Client: Which surface of copper resistance protein B, from Rhodobacterales, does this nanobody cover?

Consultant: It covers strands bearing hydrophobic side chains, a glycine-rich loop and several nearby acidic residues. All structures and binding effects here are model predictions, so experiments might show something different.

Client: The target is: MPTLFLEEVQKRPKMKSSIFRKTSAACILAFSLSQSGAAAENASNPLSKGRNTDLRIQHTDGNSGEKTDYFIDGAFMALDNLKIKYELHYNNISANGMSSSDWEKALVKLIYFPTEGLLNETWGYRAAVGLDWIVEFGNDDQGIGTGSDQLGPFVGVAFGNQDTGLSLIPLVQHFFDYNGDTDISQTALRLIALQPFATDYWAKLDLKVPYDWEEDAWSGSAEVQIGYNINEGIAVYGEALLGIGGNRSFDEGFGVGLRFRY

The starting nanobody, numbered sequentially rather than by an antibody scheme, is: EVQLVESGGRLVRTGGSLRLSCAASGRTSSRGKMGWFRQAPGKEREVVAAINWRGDSTWHADFVKGRFTISRDNAKNTVYLQMNSLKPEDTAVYYCAALARRYNGGFGLYWGQGTQVTVSS

The two are predicted to dock like this:
Amino acid sequence: MPTLFLEEVQKRPKMKSSIFRKTSAACILAFSLSQSGAAAENASNPLSKGRNTDLRIQHTDGNSGEKTDYFIDGAFMALDNLKIKYELHYNNISANGMSSSDWEKALVKLIYFPTEGLLNETWGYRAAVGLDWIVEFGNDDQGIGTGSDQLGPFVGVAFGNQDTGLSLIPLVQHFFDYNGDTDISQTALRLIALQPFATDYWAKLDLKVPYDWEEDAWSGSAEVQIGYNINEGIAVYGEALLGIGGNRSFDEGFGVGLRFRY
Amino acid sequence: EVQLVESGGRLVRTGGSLRLSCAASGRTSSRGKMGWFRQAPGKEREVVAAINWRGDSTWHADFVKGRFTISRDNAKNTVYLQMNSLKPEDTAVYYCAALARRYNGGFGLYWGQGTQVTVSS
């Protein structure tokens, strides 16, 4: 950022009577997000620069049966503007007492942050482009996973309210298969809202609305998460999940997570 | 879509033996985990045995332990239930089922039509 921001503006003649000069200074502070000793960003924001490993369980029910997903997810910054996320999933499914358990998938996500700054004195932004790489385990159709490896390019923007800490994160992502038995072509709209509240809590709403081009059908899901920071290194959270639309893969569910920050 | 057709159900005497067959056809994804269920009159349908696609992992309910054996022949795309030492309480309609992926990213059971097994005293 330019050293000109270290000059205060008492030497400027007019006026800048415009409040927009203050906005410019705040833009430079937004560009310095990563250099300050500010508290770590919340890893529940997928476009955050937080570093974590979470141990998670999610259980969902639907007409076809029930599923329990045991997974690790985490993230780290490989560069100041490059985030790597990773996941590993193990599933148990059951339908009418007939069950199956196996490793579902591994996922690696690369997220590049080309630009960030302030829109005004209240709102900042961080733009993102990224790519999901999904590796499905096994070729057997046990009802676990999709049966195909996928790539999922995406774009998104995180908007942050500097006064309240509210984050609003719209994303668009497209998944397609490159290896496996299942044809996948899916475009999803996603909106995340995340609000810190009280001293150590946060709430998150995560809405997903995928369109499946192979089946020509919409589906959807909503997740509400409430979290609590036990200390600087450890947090816990609970989740409620709701399936939306006639082509939903589940009706409802819940989850818990244990987060380790580093 | 997976289609399952059971056969082999009939009347047998107590202590007798019977082999049920389930022929699978349709998509190659019908290579899913398969099993046998049964439903006696007035009772809920219950799982009897299950076998994975490769045939190297099997499960049997405690009430048939040592008497029933699930197996499969993938060249014929057929799953079998060998039932020995039959008892009157084994009388039920027996259903073949496959646990497989669905188009919506979920999973489900595909069912056959059922075959009647009756065990007389």
């Amino acid at each position: 950022m330019p050293t000109l921001f270290l000059e205060e503006v008492q030497k400027r003649p007019k006026m800048k009577s415009s409040i927009f000069r203050k906005t410019s200074a705040a833009c430079i502070l937004a560009f310095s997000l990563s250099q300050s000793g500010a508290a770590a960003e919340n890893a529940s924001n997928p476009l955050s620069k937080g570093r974590n490993t979470d141990l998670r369980i999610q259980h969902t029910d639907g007409n076809s049966g029930e599923k329990t997903d045991y997974f690790i997810d985490g993230a780290f910054m490989a560069l100041d503007n490059l985030k790597i996320k990773y996941e590993l999933h193990y599933n148990n499914i059951s339908a009418n007492g007939m069950s199956s358990s196996d490793w579902e998938k591994a996922l690696v996500k690369l997220i590049y942050f080309p630009t960030e700054g302030l829109l005004n004195e209240t709102w900042g932004y961080r733009a993102a482009v990224g790519l999901d790489w999904i590796v499905e385990f096994g070729n057997d159709d046990q009802g676990i996973g999709t049966g195909s490896d996928q790539l999922g390019p995406f774009v998104g923007v995180a908007f942050g309210n500097q006064d309240t800490g509210l984050s609003l994160i719209p994303l668009v992502q497209h998944f397609f298969d490159y290896n496996g038995d299942t044809d996948i072509s899916q475009t999803a709209l996603r909106l995340i809202a995340l609000q810190p509240f009280a001293t150590d809590y946060w709430a998150k709403l995560d809405l997903k609305v995928p369109y499946d081009w192979e089946e020509d059908a919409w589906s959807g899901s909503a997740e509400v998460q409430i979290g609590y920071n036990i200390n600087e290194g450890i947090a816990v959270y609970g989740e409620a999940l709701l399936g939306i639309g006639g082509n939903r893969s589940f009706d409802e569910g819940f989850g818990v997570g244990l987060r380790f920050r580093y | 879509e997976v289609q399952l057709v059971e056969s082999g159900g009939r009347l047998v005497r107590t202590g007798g033996s019977l082999r049920l067959s389930c022929a699978a056809s349709g998509r190659t994804s019908s290579r899913g985990k398969m099993g046998w269920f049964r439903q006696a009159p007035g009772k809920e349908r219950e799982v009897v045995a299950a076998i994975n696609w490769r045939g190297d992992s099997t499960w049997h309910a405690d009430f048939v332990k040592g008497r029933f054996t699930i197996s499969r022949d993938n060249a014929k795309n057929t799953v079998y239930l060998q039932m020995n030492s039959l008892k009157p309480e084994d009388t039920a309609v027996y259903y073949c089922a496959a646990l497989a992926r669905r188009y919506n990213g979920g999973f489900g059971l595909y069912w056959g039509q059922g075959t009647q097994v009756t065990v007389s005293s």

With that as the reference, does the L99I, L109S mutant outperform it at binding?

Consultant: Both residues sit in CDR3, with L99 against target I93, and L109 against target A95 and N96. The mutant is predicted to underperform. I99 shifts to target A95 and M98, while S109 hydrogen-bonds to target S64 and N96. Polar bonds may be a poor trade for leucine packing, but either mutation could be responsible.

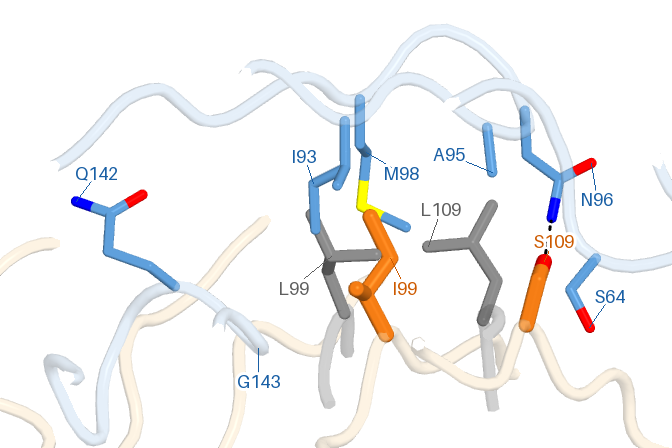
L99I and L109S near target I93, A95, N96 and M98, with old side chains gray, new ones orange and target residues blue. The close-ups each come from a single predicted structure, whose polar contacts are dashed; the text goes by what most predictions agree on, which may be fewer bonds.

Client: Should I expect A97E with A100V to boost binding?

Consultant: In CDR3, A97 only grazes target M98, and A100 grazes target G143. Expect a steep decline. No reliable bound structure emerges, so I can only infer that a charge or extra bulk fits badly at one or both sites.

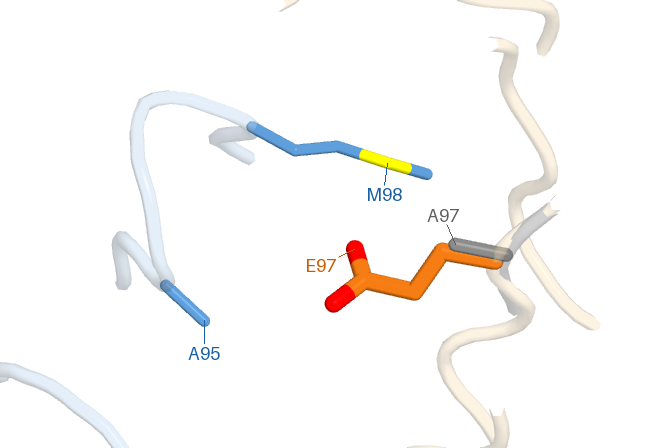
A97E, laid onto the reference's pose, near target A95 and M98.

Client: Does R101V weaken or strengthen binding?

Consultant: CDR3's R101 forms a salt bridge with target D141, rests against target G143 and T146, and hydrogen-bonds to the backbone of I144 and G145 between them. The mutation greatly weakens predicted binding. The mutant cannot be placed with confidence, plausibly because it loses a polar anchor with nothing to compensate.

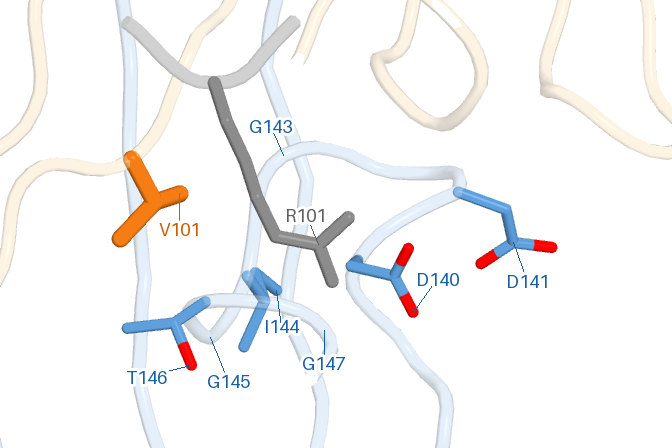
R101V beside target D141 and the loop from G143 to G147.

Client: Does R101V combined with Y103R outperform the reference?

Consultant: R101 holds that same loop, while Y103, also in CDR3, lies against target E215 and hydrogen-bonds to target N247. Yes, the pair is predicted to outperform, and it becomes the reference. V101 nestles against target D140 and G143 through T146. R103 forms a salt bridge with target E215, touches target D212 and E214, and hydrogen-bonds to the target's D183 backbone. Since R101V alone fares badly, Y103R accounts for the rescue, probably by anchoring a positive charge in an acidic patch.

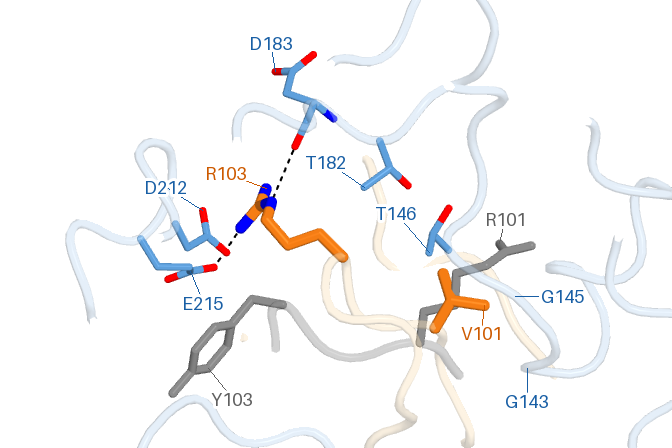
R101V and Y103R with target G143, T146, D183, D212 and E215.

Client: Should I expect a boost from W53H with R102D?

Consultant: W53 in CDR2 leans on target D141, and their backbones share a hydrogen bond. R102 in CDR3 hydrogen-bonds to the target's R248 backbone. No, expect a large decline, with no trustworthy pose. Aspartate may be repelled by this acidic surface, though losing the tryptophan could also matter.

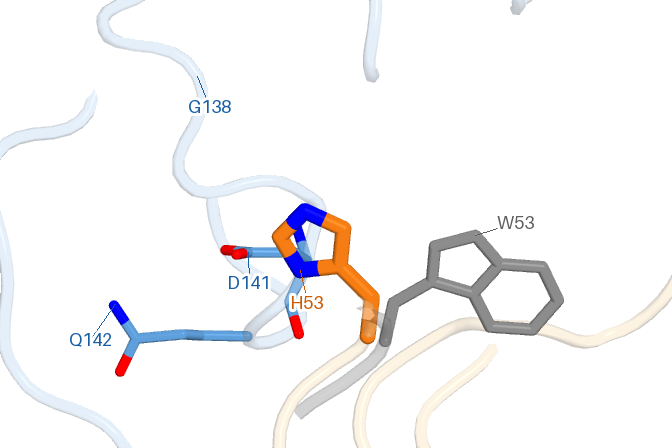
W53H, laid onto the reference's pose, near target D141 and Q142.

Client: Does L99Y with F107H weaken or strengthen binding?

Consultant: Binder L99 touches target I93. F107, also in CDR3, covers target S64, G65, E66 and I93, and its backbone hydrogen-bonds to S64. Modelled binding weakens sharply, and the complex has no dependable arrangement. Both replacements are more polar and tyrosine is bulkier than leucine, so either might disrupt the packing around I93.

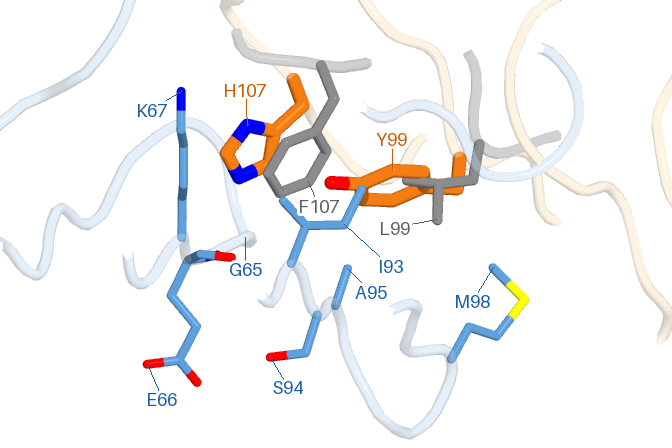
F107H and L99Y near target G65, E66, I93 and M98.

Client: Does the R103S, N104S mutant outperform the reference?

Consultant: R103 occupies the acidic patch, while its neighbor N104 hydrogen-bonds to the target's N247 backbone and touches target S249. No, it is predicted to underperform. S103 hydrogen-bonds to target D212 and E215, and binder R102 takes over the E215 salt bridge, but S104 makes only glancing contacts. Binder L99 and V101 also lose some packing. The shorter side chains probably hold CDR3 less firmly.

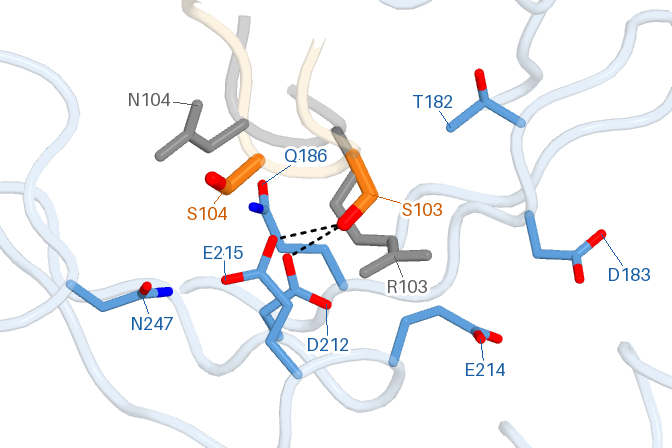
R103S and N104S with target D212, E215 and N247.

Client: Should I expect S29N with R103H to boost binding?

Consultant: S29 in CDR1 just brushes target D181, and R103 has its salt bridge to target E215. No, expect a decline. N29 meets target T182, but H103 keeps only target D212, and binder V101 loses part of its hold on the loop. Histidine, shorter and mostly neutral, likely replaces arginine poorly, although the two mutations' effects cannot be separated.

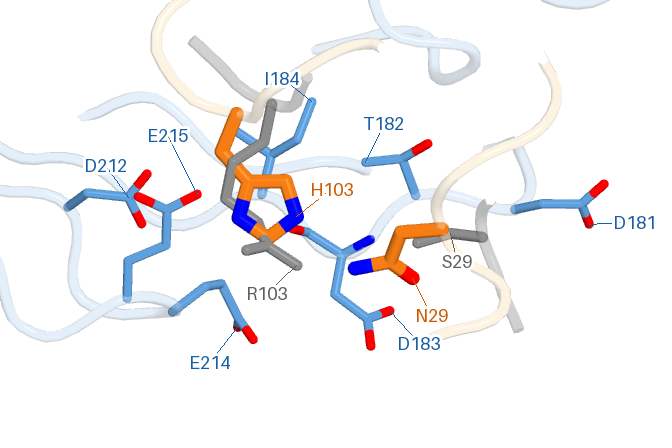
R103H and S29N with target D181, T182, D212 and E215.

Client: Does R103G weaken or strengthen binding?

Consultant: R103 reaches target D183, D212, E214 and E215. Predicted binding weakens greatly, leaving no credible pose. This single mutation shows how much the reference depends on that position, presumably because glycine removes the side-chain contacts and loosens CDR3.

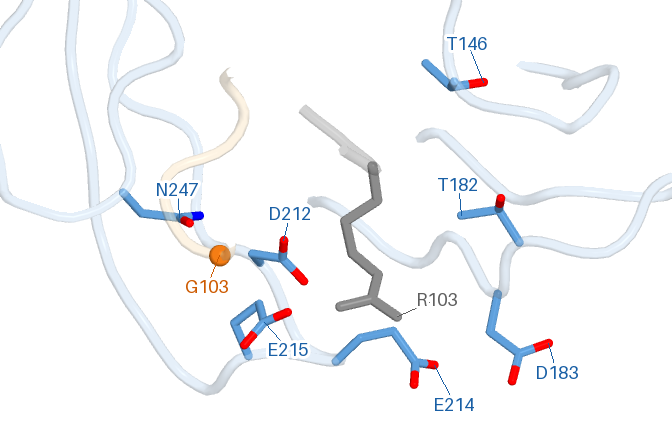
R103G, laid onto the reference's pose, near target D183, D212, E214 and E215.

Client: Does the G108A mutant outperform the reference?

Consultant: G108 in CDR3 scarcely reaches target S64. Yes, the mutant is predicted to bind better and becomes the reference. A108 makes the same faint contact, so contacts don't explain the gain. Alanine might stiffen the loop.

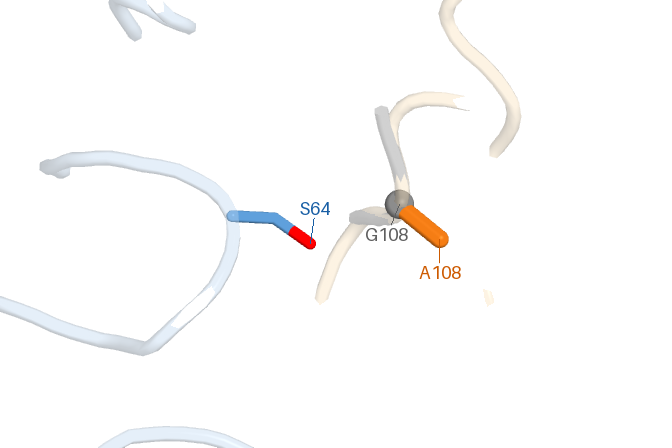
G108A beside target S64.

Client: Should I expect a boost from V101R with R102T?

Consultant: V101 lies along target D140 and G143 through T146, and R102 bonds to the target's R248 backbone. No, a decline is likely. R101 forms a salt bridge with target D140 and hydrogen bonds to target T146 and T182. However, T102 has no lasting contact, and binder K33 loses its bond to target S100. Arginine serves at 101 in the starting design, so R102T may be the cost, but it is not isolated.

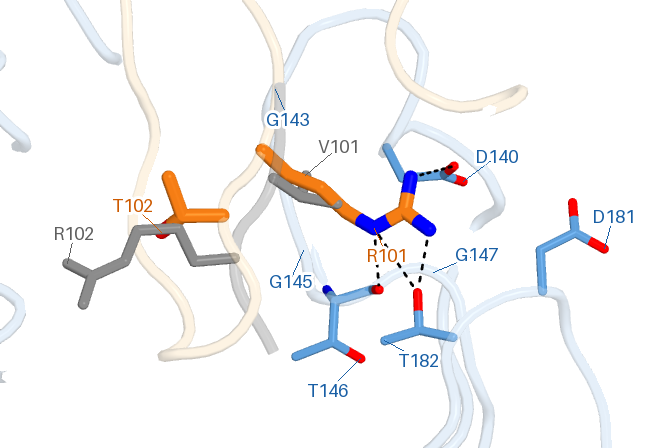
V101R and R102T near target D140, T146 and T182.

Client: Does A50Y weaken or strengthen binding?

Consultant: A50 in CDR2 touches target M98. The mutation strengthens computed binding and joins the reference. Y50 still touches M98, and binder L99 and L109 now do too, suggesting a snugger hydrophobic enclosure around the methionine.

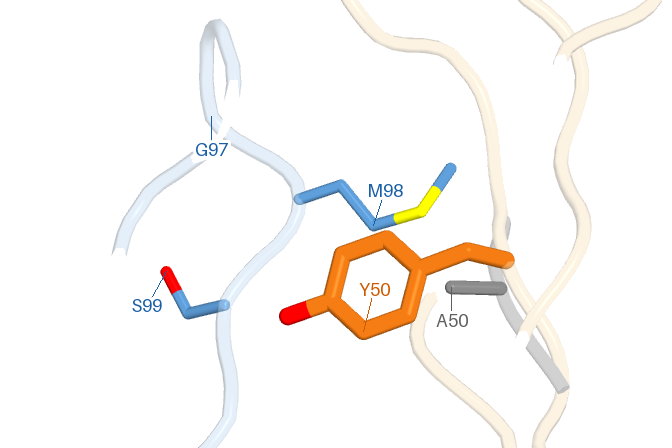
A50Y with target G97, M98 and S99.

Client: Does the S29L mutant outperform the reference?

Consultant: Binder S29 has no consistent target contact in this reference. No, they are predicted to perform alike, so serine stays. Leucine finds no stable partner either, which probably explains the tie.

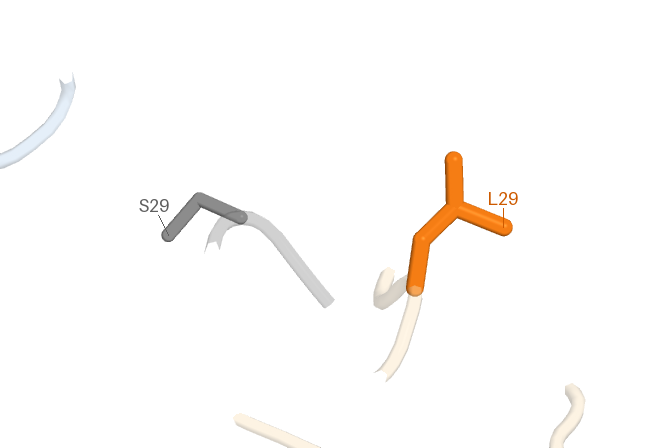
S29L, with the reference laid onto the mutant's pose and no target residue close enough to draw.

Client: Should I expect S30V to boost binding?

Consultant: S30, also in CDR1, lacks a regular partner on the target. No, expect no change, and the reference stands. V30 is equally unengaged, and binder L99 loses a contact with target Q142 at no apparent cost.

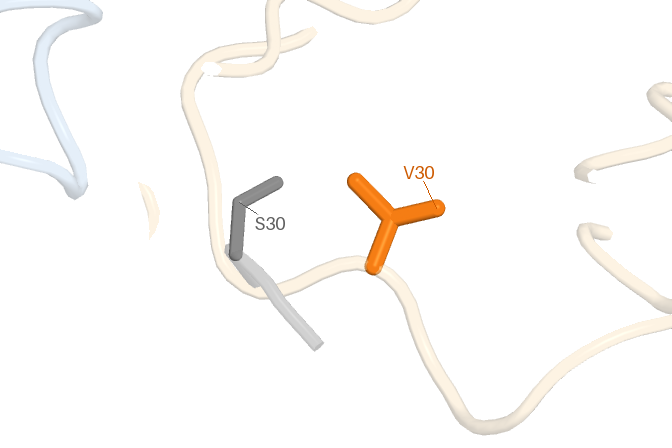
S30V, with the reference overlaid on the mutant's pose and no target residue within drawing range.

Client: Does V101N weaken or strengthen binding?

Consultant: V101 fits against target D140 and the glycine-rich loop. Predicted binding weakens, so valine stays. N101 hydrogen-bonds to the backbone of target G143, I144 and G145 but packs only against G143. Those bonds may not repay the lost packing and the cost of stripping water from an amide.

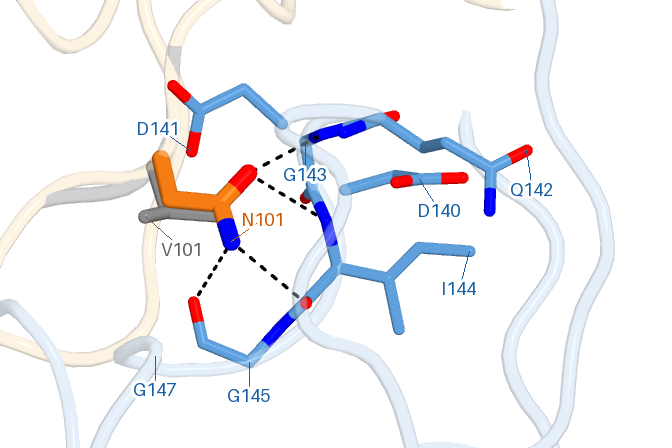
V101N with target D140, G143, I144 and G145.

Client: Which design is best overall?

Consultant: The one carrying A50Y, R101V, Y103R and G108A is predicted to bind far better than the start, with a confidently modelled interface: EVQLVESGGRLVRTGGSLRLSCAASGRTSSRGKMGWFRQAPGKEREVVAYINWRGDSTWHADFVKGRFTISRDNAKNTVYLQMNSLKPEDTAVYYCAALAVRRNGGFALYWGQGTQVTVSS

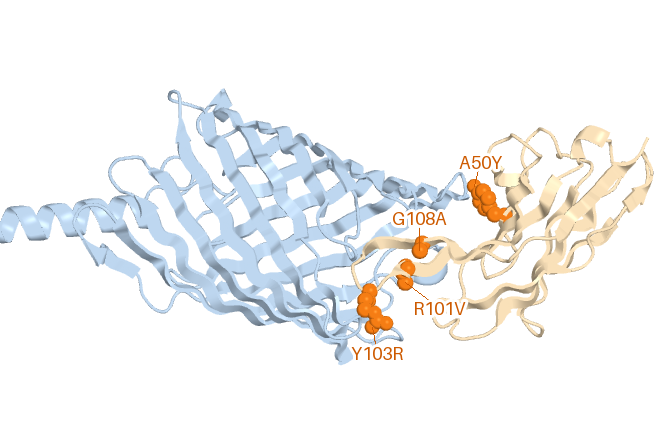
The final complex, with the target pale blue, the binder pale orange and side chains that differ from the start as orange spheres.

Client: So what does this target want from a binder?

Consultant: The predictions favor arginine at binder position 103, reaching the acidic patch around target E215. With that anchor present, valine at 101 suits the glycine-rich loop, while binder R102 and N104 hydrogen-bond to the target's backbone. They also favor hydrophobic and aromatic cover for the strands, with binder F37, Y50, L99 and L109 around target M98, and binder F107 over target I93. Alanine is preferred to glycine at 108, whereas hydrophobic replacements at 29 and 30 add nothing.

They disfavor shortening R103, using asparagine at 101, or using valine there without R103. Judging from paired mutations only, they also discourage making the strand-facing residues more polar, replacing R102, or enlarging binder A97 and A100.